# Substitutions in an antibody Fv directed at an EAL domain-containing protein

The target was an EAL domain-containing protein from Planctomycetota, possibly a single domain of it.

Target sequence: MDTKVVLDELMELLEKNGVKIRKDSLGGGGSGLCKLKEGYFFFWDIDSNSYENALNCARAVKEIVDIETIYLRPEVREFIENH

Starting Fv: VH: QVQLQQSGPRLVRPSQTLSLTCAISGDSISTSLAWWSWIRQSPSRGLEWLGRTFPQVKGRNDYAVSVKSRITVNPDTSRNQFTLQLNSVTPEDTALYYCARTDLSYTSSFEHYFDYWGQGTLVTVSS VL: QSALTQPASVSGSPGQSITISCTGTSSDIDDDDYINWYQQHPDKAPKVLLYEVSKRPSGVSSRFSGSKSGNTASLTISGLQAEDQADYHCSSLIRRIGTVFGGGTKLTVL

In silico complex, binder last:
């Protein structure tokens, strides 16, 4: 499994669904979905590895996107469903 | 127009606390989607980011490792300002200090720069 | 521990193009698009010229352009003018450190 590719696809999916992505150095473990006054943001922590960021991004996708209504590559769908 | 206006003492004795204030006009620290930073500049070290606060998330502050044990950055929403406290100063803390804003409300996911800066305050640490 | 290295000074004549480099380690530059450039005139605060390597904020002249190759980012100023004489700083968001600035480059217009 190429976690970087999965992460990129998950973030693209979030952006298509109105979530703003913000990359920052957050000290590790700082990635995740955040609801702010101007809407939803996904923070990508550059201090975390691709797997941790992908895990948190998949959790954000589950909260925001109805994945049953869209096509996803099997690897990406399985990643979302297993986490 | 966003404007950052700095104030504070220009001379501080070694071992004392350096305290600076950055007053904001044309924006609201309590509602703005922004990071608020302190940056200093000296001939020997150039520009050096010190720390930042994100008032939209309670207690969200980040500090540079070099000063982490001595620095506090606090928002003051009632006065629309934020402050720097740097404890136990030495002559090596002599520098031109700036406050600055990073706006997160723009559409770019990679945009992470300081768009507005204060006028600068030269602080000398000397006996 | 990673630092951004800039030349201390560069010079050029009016009308020429000049380039200022900003070099980090491969992990600092090669993996990300966080490179910003700031212009600072004497006794003034820095002003952003470029962000995300090559993007210009509204109001910044197209004479300023940016690129990245390997672990080196570059600021190019074409059609050099007297008012371009200033200090230029790169910055990047560096893993485990946060925002880091290069040492700065003094541009002299001859």
């Amino acid at each position: 499994m190429d976690t970087k590719v999965v992460l990129d696809e998950l973030m693209e999916l979030l952006e298509k669904n109105g979530v703003k992505i913000r990359k920052d150095s957050l000290g590790g473990g700082g990635s995740g979905l955040c609801k702010l006054k101007e809407g939803y943001f996904f923070f990508w922590d550059i201090d975390s590895n691709s797997y941790e960021n992908a895990l948190n991004c998949a959790r954000a996708v589950k909260e925001i996107v109805d994945i049953e209504t869209i096509y996803l590559r099997p690897e990406v769908r399985e990643f979302i469903e297993n986490h | 127009q966003v404007q950052l206006q700095q104030s504070g003492p220009r001379l501080v004795r070694p071992s004392q606390t350096l305290s600076l204030t950055c007053a904001i006009s044309g924006d609201s620290i309590s509602t703005s989607l922004a990071w608020w930073s302190w940056i200093r500049q000296s001939p020997s070290r150039g520009l050096e980011w010190l720390g930042r606060t994100f008032p939209q998330v309670k207690g969200r502050n980040d500090y540079a490792v070099s000063v982490k044990s001595r620095i506090t950055v606090n928002p003051d929403t009632s006065r629309n300002q934020f402050t720097l406290q740097l404890n136990s100063v030495t002559p090596e803390d002599t520098a031109l200090y700036y406050c600055a804003r990073t706006d997160l409300s723009y559409t770019s996911s990679f945009e992470h720069y300081f768009d507005y800066w204060g006028q600068g305050t030269l602080v000398t640490v000397s006996s | 521990q990673s630092a951004l290295t800039q030349p201390a000074s560069v010079s050029g004549s009016p009308g020429q193009s000049i380039t200022i480099s900003c070099t980090g380690t491969s992990s600092d530059i090669d993996d990300d698009d966080y490179i910003n450039w700031y212009q600072q005139h004497p006794d003034k605060a820095p002003k952003v010229l470029l962000y995300e390597v090559s993007k210009r904020p509204s109001g910044v002249s197209s004479r300023f352009s940016g690129s990245k190759s390997g672990n080196t980012a570059s600021l190019t100023i074409s059609g050099l003018q007297a008012e371009d004489q200033a200090d230029y700083h790169c910055s990047s968001l560096i893993r485990r450190i946060g925002t880091v600035f290069g040492g700065g480059t003094k541009l002299t217009v001859l």

The site centred on the target's strand Lys20–Asp24, with neighbouring strands, a helix, and loops bearing Ser25, Leu36, Ile46 and Asp47. Numbering is sequential along each chain, following no antibody scheme. Binder residues are labelled heavy-chain or light-chain. All structures and binding effects came from computational prediction, not laboratory measurement. Each candidate was made from and compared with the parent, the best design so far.

## Heavy-chain p.Ser108Asp + light-chain p.Arg96Val

Heavy-chain Ser108 grazed target Arg22, and light-chain Arg96 made a backbone hydrogen bond to target Asp47. This candidate was predicted to be a far weaker binder than the parent. No reliable complex emerged, so contacts could not explain the loss.

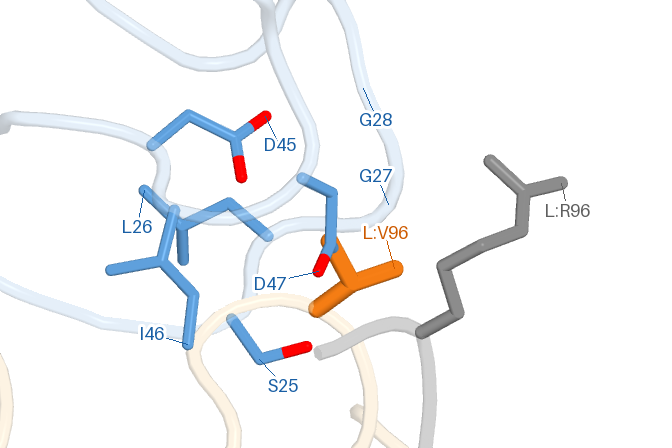
Light-chain p.Arg96Val is overlaid on the parent's pose (old side chain gray, new orange), with target residues including Ser25, Ile46 and Asp47 in blue. In every panel, a dashed line is a polar contact in that particular model; the text goes by what most predictions agree on, which may be fewer bonds.

## Heavy-chain p.Thr107Asp + light-chain p.Arg95Phe

Heavy-chain Thr107 brushed target Arg22, while light-chain Arg95 rested against target Ile46. With both replaced, the modelled Fv appeared to bind much less tightly. Its placement was uncertain, and neither substitution could be singled out.

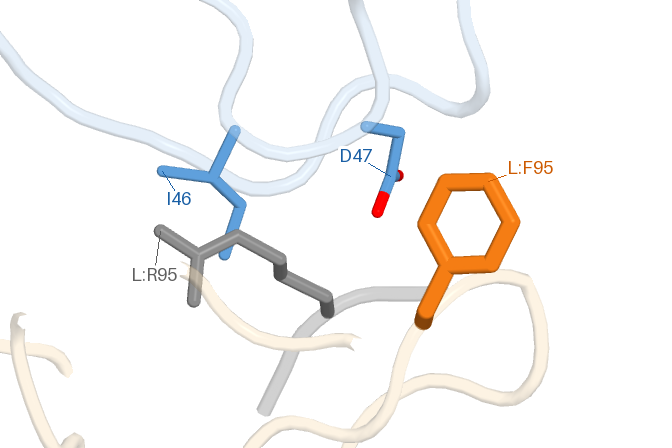
Light-chain p.Arg95Phe is shown with target Ile46 and Asp47.

## Heavy-chain p.His112Arg + light-chain p.Leu93Phe

Heavy-chain His112 hydrogen-bonded to target Asp24, and light-chain Leu93 lay against target Asp24, Ser25 and Ile46. The substitutions left the Fv a much weaker predicted binder. No dependable pose remained; two larger side chains may have crowded this region.

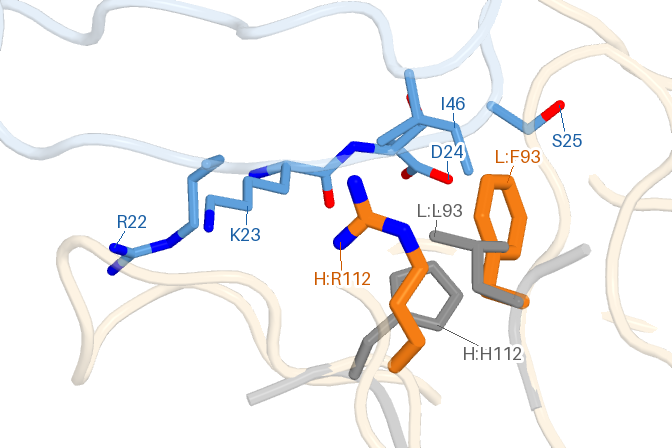
Heavy-chain p.His112Arg + light-chain p.Leu93Phe is overlaid on the parent's pose near target Asp24, Ser25 and Ile46.

## Heavy-chain p.Ser109Arg

Heavy-chain Ser109, in CDR-H3, only skimmed target Ile21, Arg22 and Lys23. The arginine candidate performed better than the parent in prediction and replaced it. Arginine formed a salt bridge with target Glu15 and packed against target Ile21. Its length probably let it carry a positive charge to the acidic helix while covering nonpolar surface on the way.

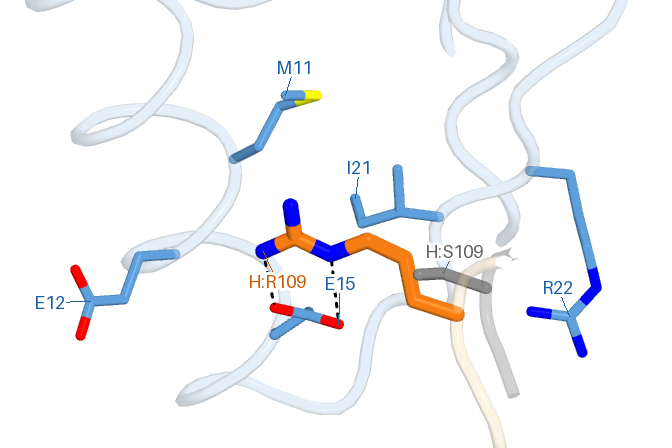
Heavy-chain p.Ser109Arg is shown with target Met11, Glu15 and Ile21.

## Light-chain p.Gly98Asn

Light-chain Gly98, in CDR-L3, made marginal contact with target Ser25. The model estimated that asparagine greatly diminished binding. It found no convincing pose; glycine may have been needed for its small size or backbone freedom.

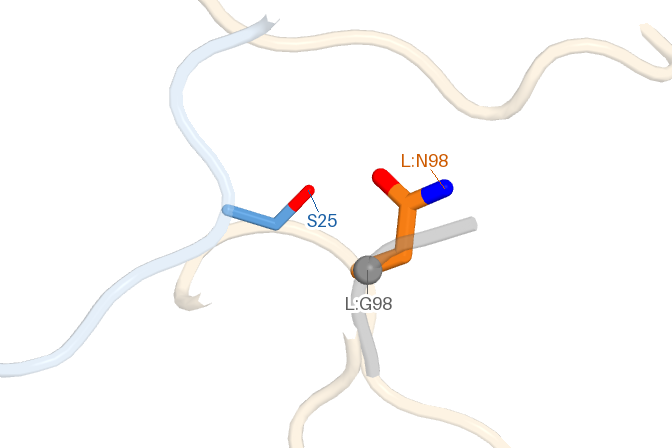
Light-chain p.Gly98Asn is overlaid on the parent's pose beside target Ser25.

## Heavy-chain p.Leu33Ile + light-chain p.Asp33Trp

Heavy-chain Leu33, in CDR-H1, contacted target Leu36, Glu38 and Phe41; light-chain Asp33, in CDR-L1, formed a salt bridge with target Lys23. The candidate was a stronger predicted binder and became the parent. Isoleucine kept the same partners, tryptophan scarcely reached the lysine, and heavy-chain Trp35 gained a hydrogen bond to target Asp24. That bond may have helped offset the lost salt bridge, but neither substitution could be credited alone.

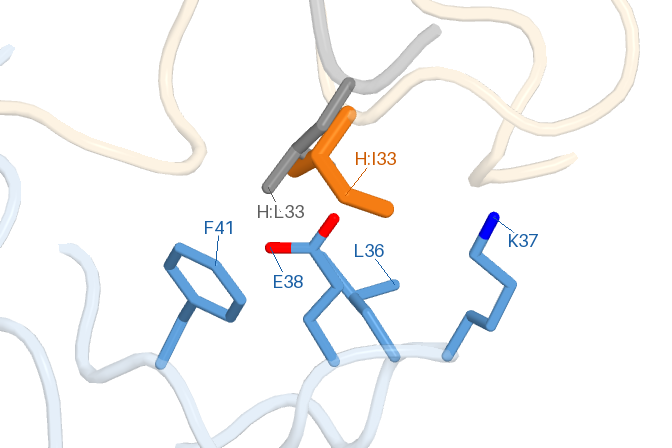
Heavy-chain p.Leu33Ile is shown with target Leu36, Glu38 and Phe41.

## Heavy-chain p.Arg52His + p.Arg109Lys

Heavy-chain Arg52, in CDR-H2, paired with target Asp24 and hydrogen-bonded to the target's Ser25 backbone. Heavy-chain Arg109 engaged target Met11, Glu15, Ile21 and Arg22. With both substitutions, predicted binding was far less tight. Histidine made no stable contact, and lysine only grazed target Glu15 and Arg22. Losing two salt bridges was the likely cause.

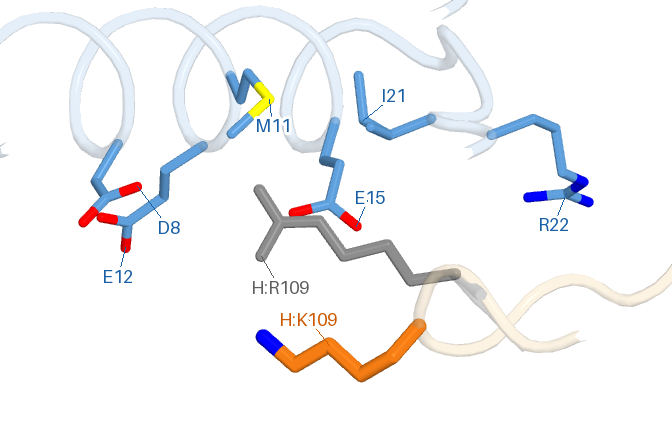
Heavy-chain p.Arg109Lys is shown with target Glu15, Ile21 and Arg22.

## Light-chain p.Leu93Thr

In this parent, light-chain Leu93 of CDR-L3 rested on target Asp24. Threonine left the Fv a far weaker binder in the model. No trustworthy complex resulted; a shorter, polar side chain perhaps filled the space poorly.

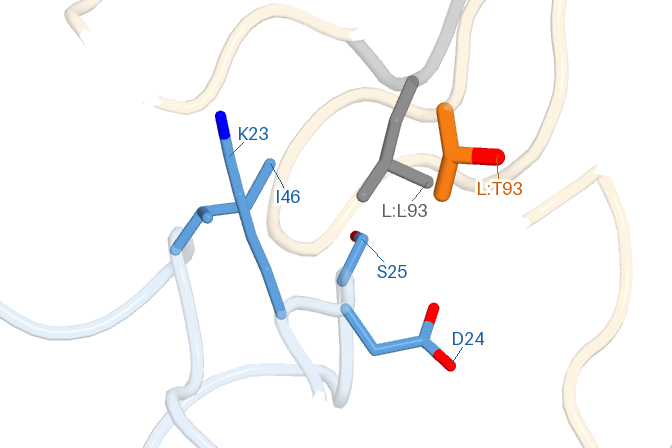
Light-chain p.Leu93Thr is overlaid on the parent's pose near target Asp24, Ser25 and Ile46.

## Light-chain p.Leu93His

The same leucine beside target Asp24 next became histidine. This candidate was predicted to perform far worse than the parent. Again the Fv could not be placed reliably, suggesting a need for leucine's aliphatic shape.

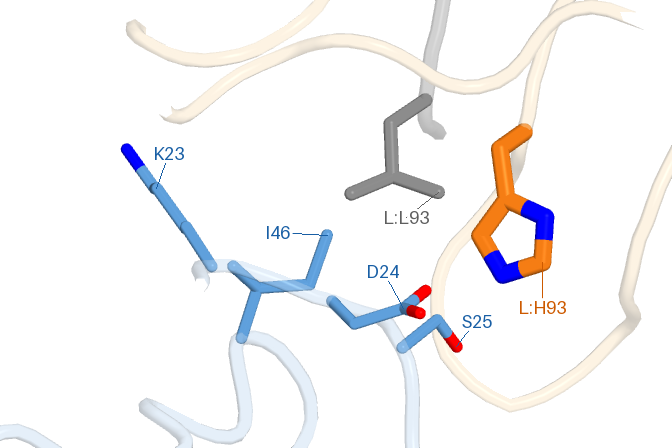
Light-chain p.Leu93His is shown with target Asp24, Ser25 and Ile46.

## Heavy-chain p.Arg109Lys + light-chain p.Asp32Lys

Heavy-chain Arg109 paired with target Glu15. Light-chain Asp32 paired with target Lys4, contacted target Lys23 and Trp44, and sat near the target's like-charged Asp8. The model estimated that the two lysines sharply diminished binding. Heavy-chain Lys109 kept the salt bridge but lost packing against target Met11. Light-chain Lys32 switched its salt bridge to target Asp8, and light-chain Arg95 lost packing against target Ile46. Charge pairing alone seemed insufficient.

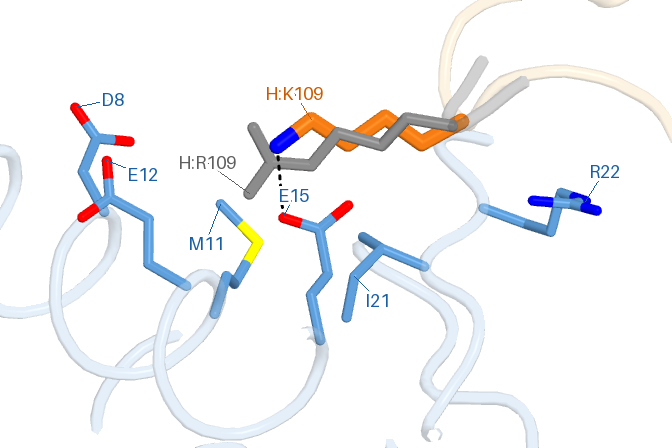
Heavy-chain p.Arg109Lys is shown with target Asp8, Met11 and Glu15.

## Heavy-chain p.Arg52Glu + p.Arg109Trp

These arginines formed salt bridges with target Asp24 and Glu15, respectively. With both replaced, the modelled Fv appeared to bind much less tightly. Glutamate put a negative charge beside target Asp24, while tryptophan lay along the helix and hydrogen-bonded to target Glu15. Repulsion and lost ion pairs probably outweighed the added packing.

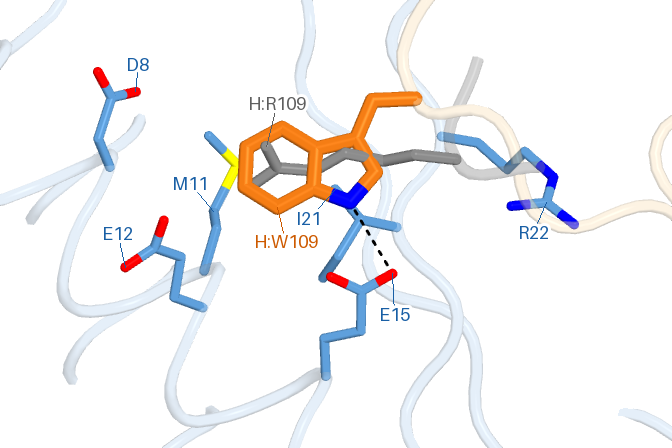
Heavy-chain p.Arg109Trp is shown with target Met11, Glu12, Glu15 and Ile21.

## Light-chain p.Trp33Asp + p.Tyr34Ile

Light-chain Trp33 brushed target Lys23, and light-chain Tyr34 had no persistent contact in this parent. The substitutions left the Fv a stronger predicted binder, and both were carried forward. Isoleucine packed against the lysine, which the restored aspartate touched only lightly, while light-chain Asp30 and Asp32 lost their bonds to it. Isoleucine may have suited lysine's hydrocarbon stem, although its effect was not isolated.

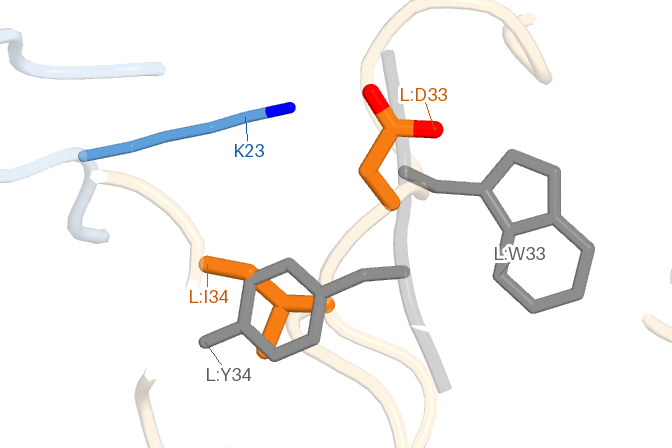
Light-chain p.Trp33Asp + p.Tyr34Ile is shown with target Lys23.

## Heavy-chain p.Tyr106Ala + light-chain p.Leu93Phe

Heavy-chain Tyr106 made a backbone hydrogen bond to target Arg22; light-chain Leu93 contacted target Asp24, Ser25 and Ile46. In prediction, the candidate performed far worse than the parent. Alanine kept the bond, but phenylalanine lost target Ile46, and packing against target Met11 and Lys23 loosened elsewhere. The aromatic ring may have fitted poorly.

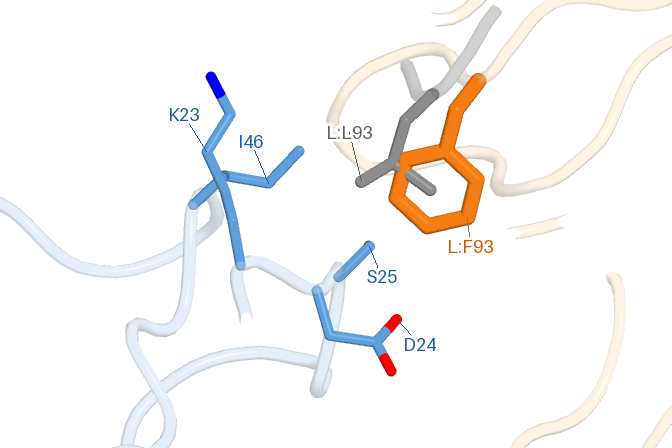
Light-chain p.Leu93Phe is shown with target Asp24, Ser25 and Ile46.

## Light-chain p.Arg96Gly

Light-chain Arg96 bonded to target Asp47 through its backbone. The model estimated that glycine left binding essentially unchanged, and the parent was retained. The hydrogen bond persisted, suggesting that the arginine side chain contributed little.

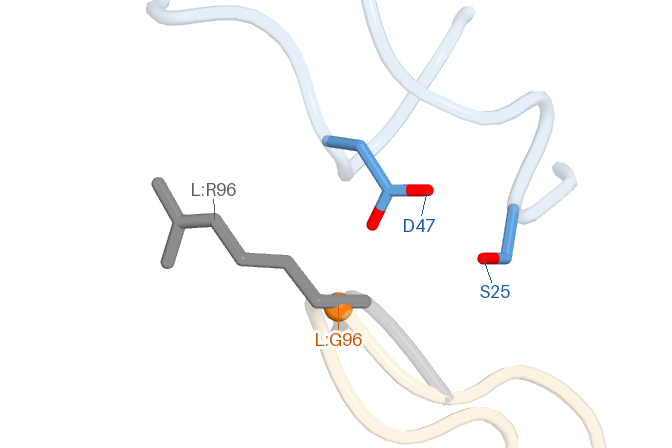
Light-chain p.Arg96Gly is shown with target Ser25 and Asp47.

## Light-chain p.Asp33Ser

Light-chain Asp33 made glancing contact with target Lys23. The serine candidate was a weaker predicted binder than the parent. Serine touched the lysine just as lightly, so local contacts did not explain the decline. Longer-range charge attraction may have been lost.

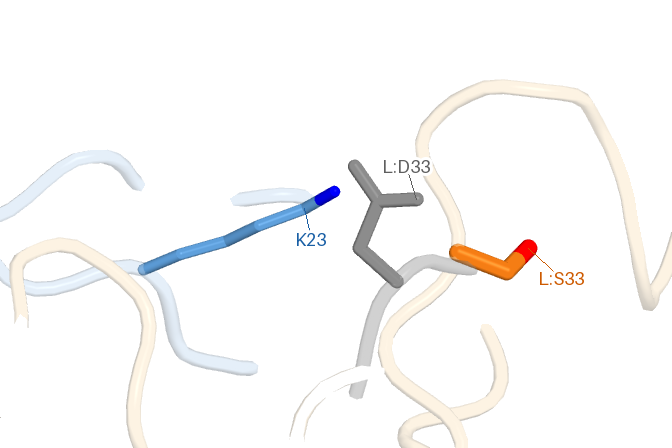
Light-chain p.Asp33Ser is shown with target Lys23.

## Heavy-chain p.Arg109Tyr + light-chain p.Arg96Lys

Heavy-chain Arg109 now bridged target Asp8 and Glu15, while light-chain Arg96 bonded to target Asp47. With these substitutions, computed binding was far less tight. Lysine preserved the backbone bond; tyrosine hydrogen-bonded to target Glu15 but formed neither salt bridge. Since light-chain position 96 had tolerated glycine, the heavy-chain substitution was the likelier cause.

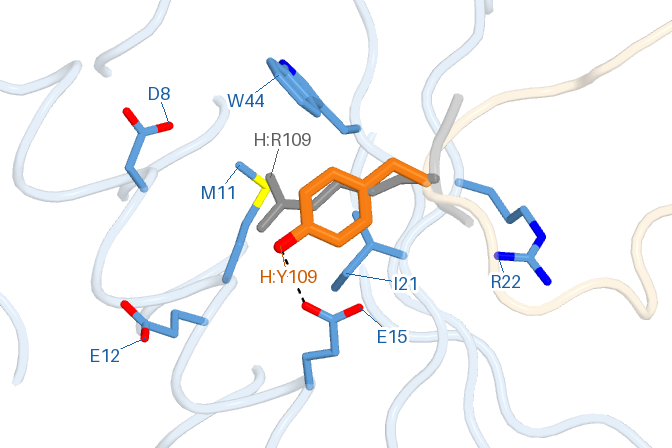
Heavy-chain p.Arg109Tyr is shown with target Asp8, Glu15 and Ile21.

## Heavy-chain p.Arg52Phe + light-chain p.Ile34Trp

Heavy-chain Arg52 held target Asp24 and Ser25, and light-chain Ile34 lay against target Lys23. The substitutions left the Fv a much weaker predicted binder. Phenylalanine merely skimmed the aspartate, and tryptophan the lysine, while heavy-chain Phe54 lost target Leu36. Aromatic bulk apparently replaced neither charge pairing nor close packing.

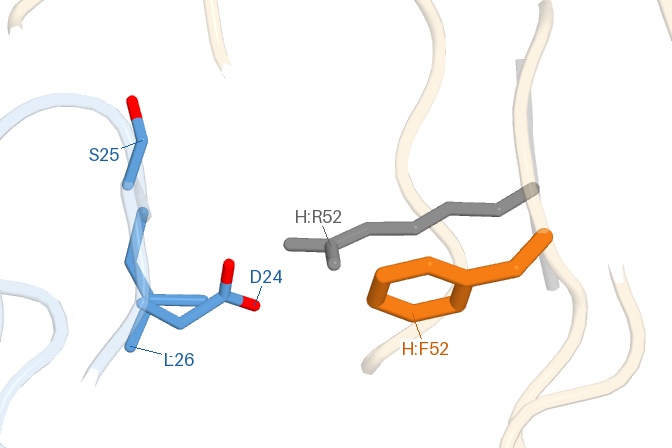
Heavy-chain p.Arg52Phe is shown with target Asp24, Ser25 and Leu26.

## Heavy-chain p.Tyr106Gly

Heavy-chain Tyr106, in CDR-H3, bonded to target Arg22 through its backbone. The glycine candidate was predicted to perform about on par with the parent, which was kept. The bond survived, so the ring seemed dispensable. This implicated light-chain p.Leu93Phe in the earlier loss with heavy-chain p.Tyr106Ala.

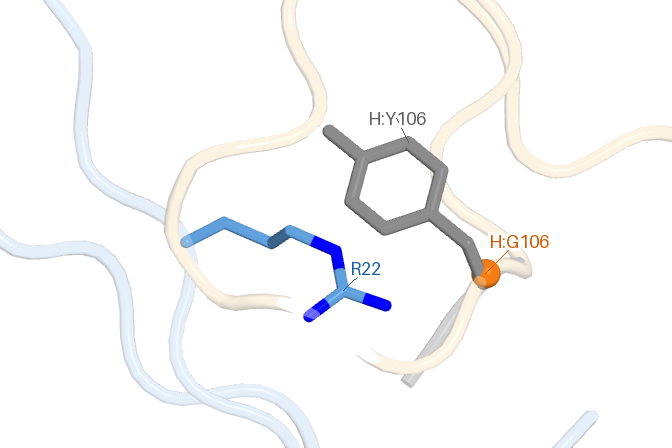
Heavy-chain p.Tyr106Gly is shown with target Arg22.

## The resulting design

The best design carried heavy-chain p.Leu33Ile + p.Ser109Arg and light-chain p.Tyr34Ile. It was predicted to bind far better than the starting Fv, through a confidently modelled interface.

Final Fv: VH: QVQLQQSGPRLVRPSQTLSLTCAISGDSISTSIAWWSWIRQSPSRGLEWLGRTFPQVKGRNDYAVSVKSRITVNPDTSRNQFTLQLNSVTPEDTALYYCARTDLSYTSRFEHYFDYWGQGTLVTVSS VL: QSALTQPASVSGSPGQSITISCTGTSSDIDDDDIINWYQQHPDKAPKVLLYEVSKRPSGVSSRFSGSKSGNTASLTISGLQAEDQADYHCSSLIRRIGTVFGGGTKLTVL

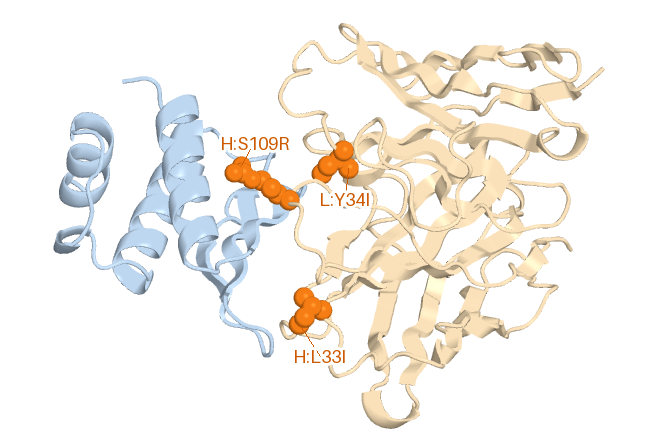
The final complex shows the target in pale blue, the binder in pale orange, and side chains differing from the start as orange spheres.

## What the target wants from a binder

The predictions favored arginine opposite the target's acidic residues: heavy-chain Arg109 at Asp8 and Glu15, and heavy-chain Arg52 at Asp24. Only the former's benefit was isolated, but every candidate replacing either fared far worse. Heavy-chain Trp35 and His112 supplied further hydrogen bonds to target Asp24.

Aliphatic side chains were favored for packing, most clearly light-chain Leu93 against target Asp24, Ser25 and Ile46. Support for light-chain Ile34 against target Lys23, and heavy-chain Ile33 against target Leu36 and Phe41, came only from paired substitutions. Heavy-chain position 106 and light-chain position 96 bonded through their backbones, and each tolerated glycine.

The predictions argued against polar or aromatic replacements for light-chain Leu93, asparagine for light-chain Gly98, and serine for light-chain Asp33. Less conclusively, they disfavored acidic residues at heavy-chain positions 52, 107 and 108.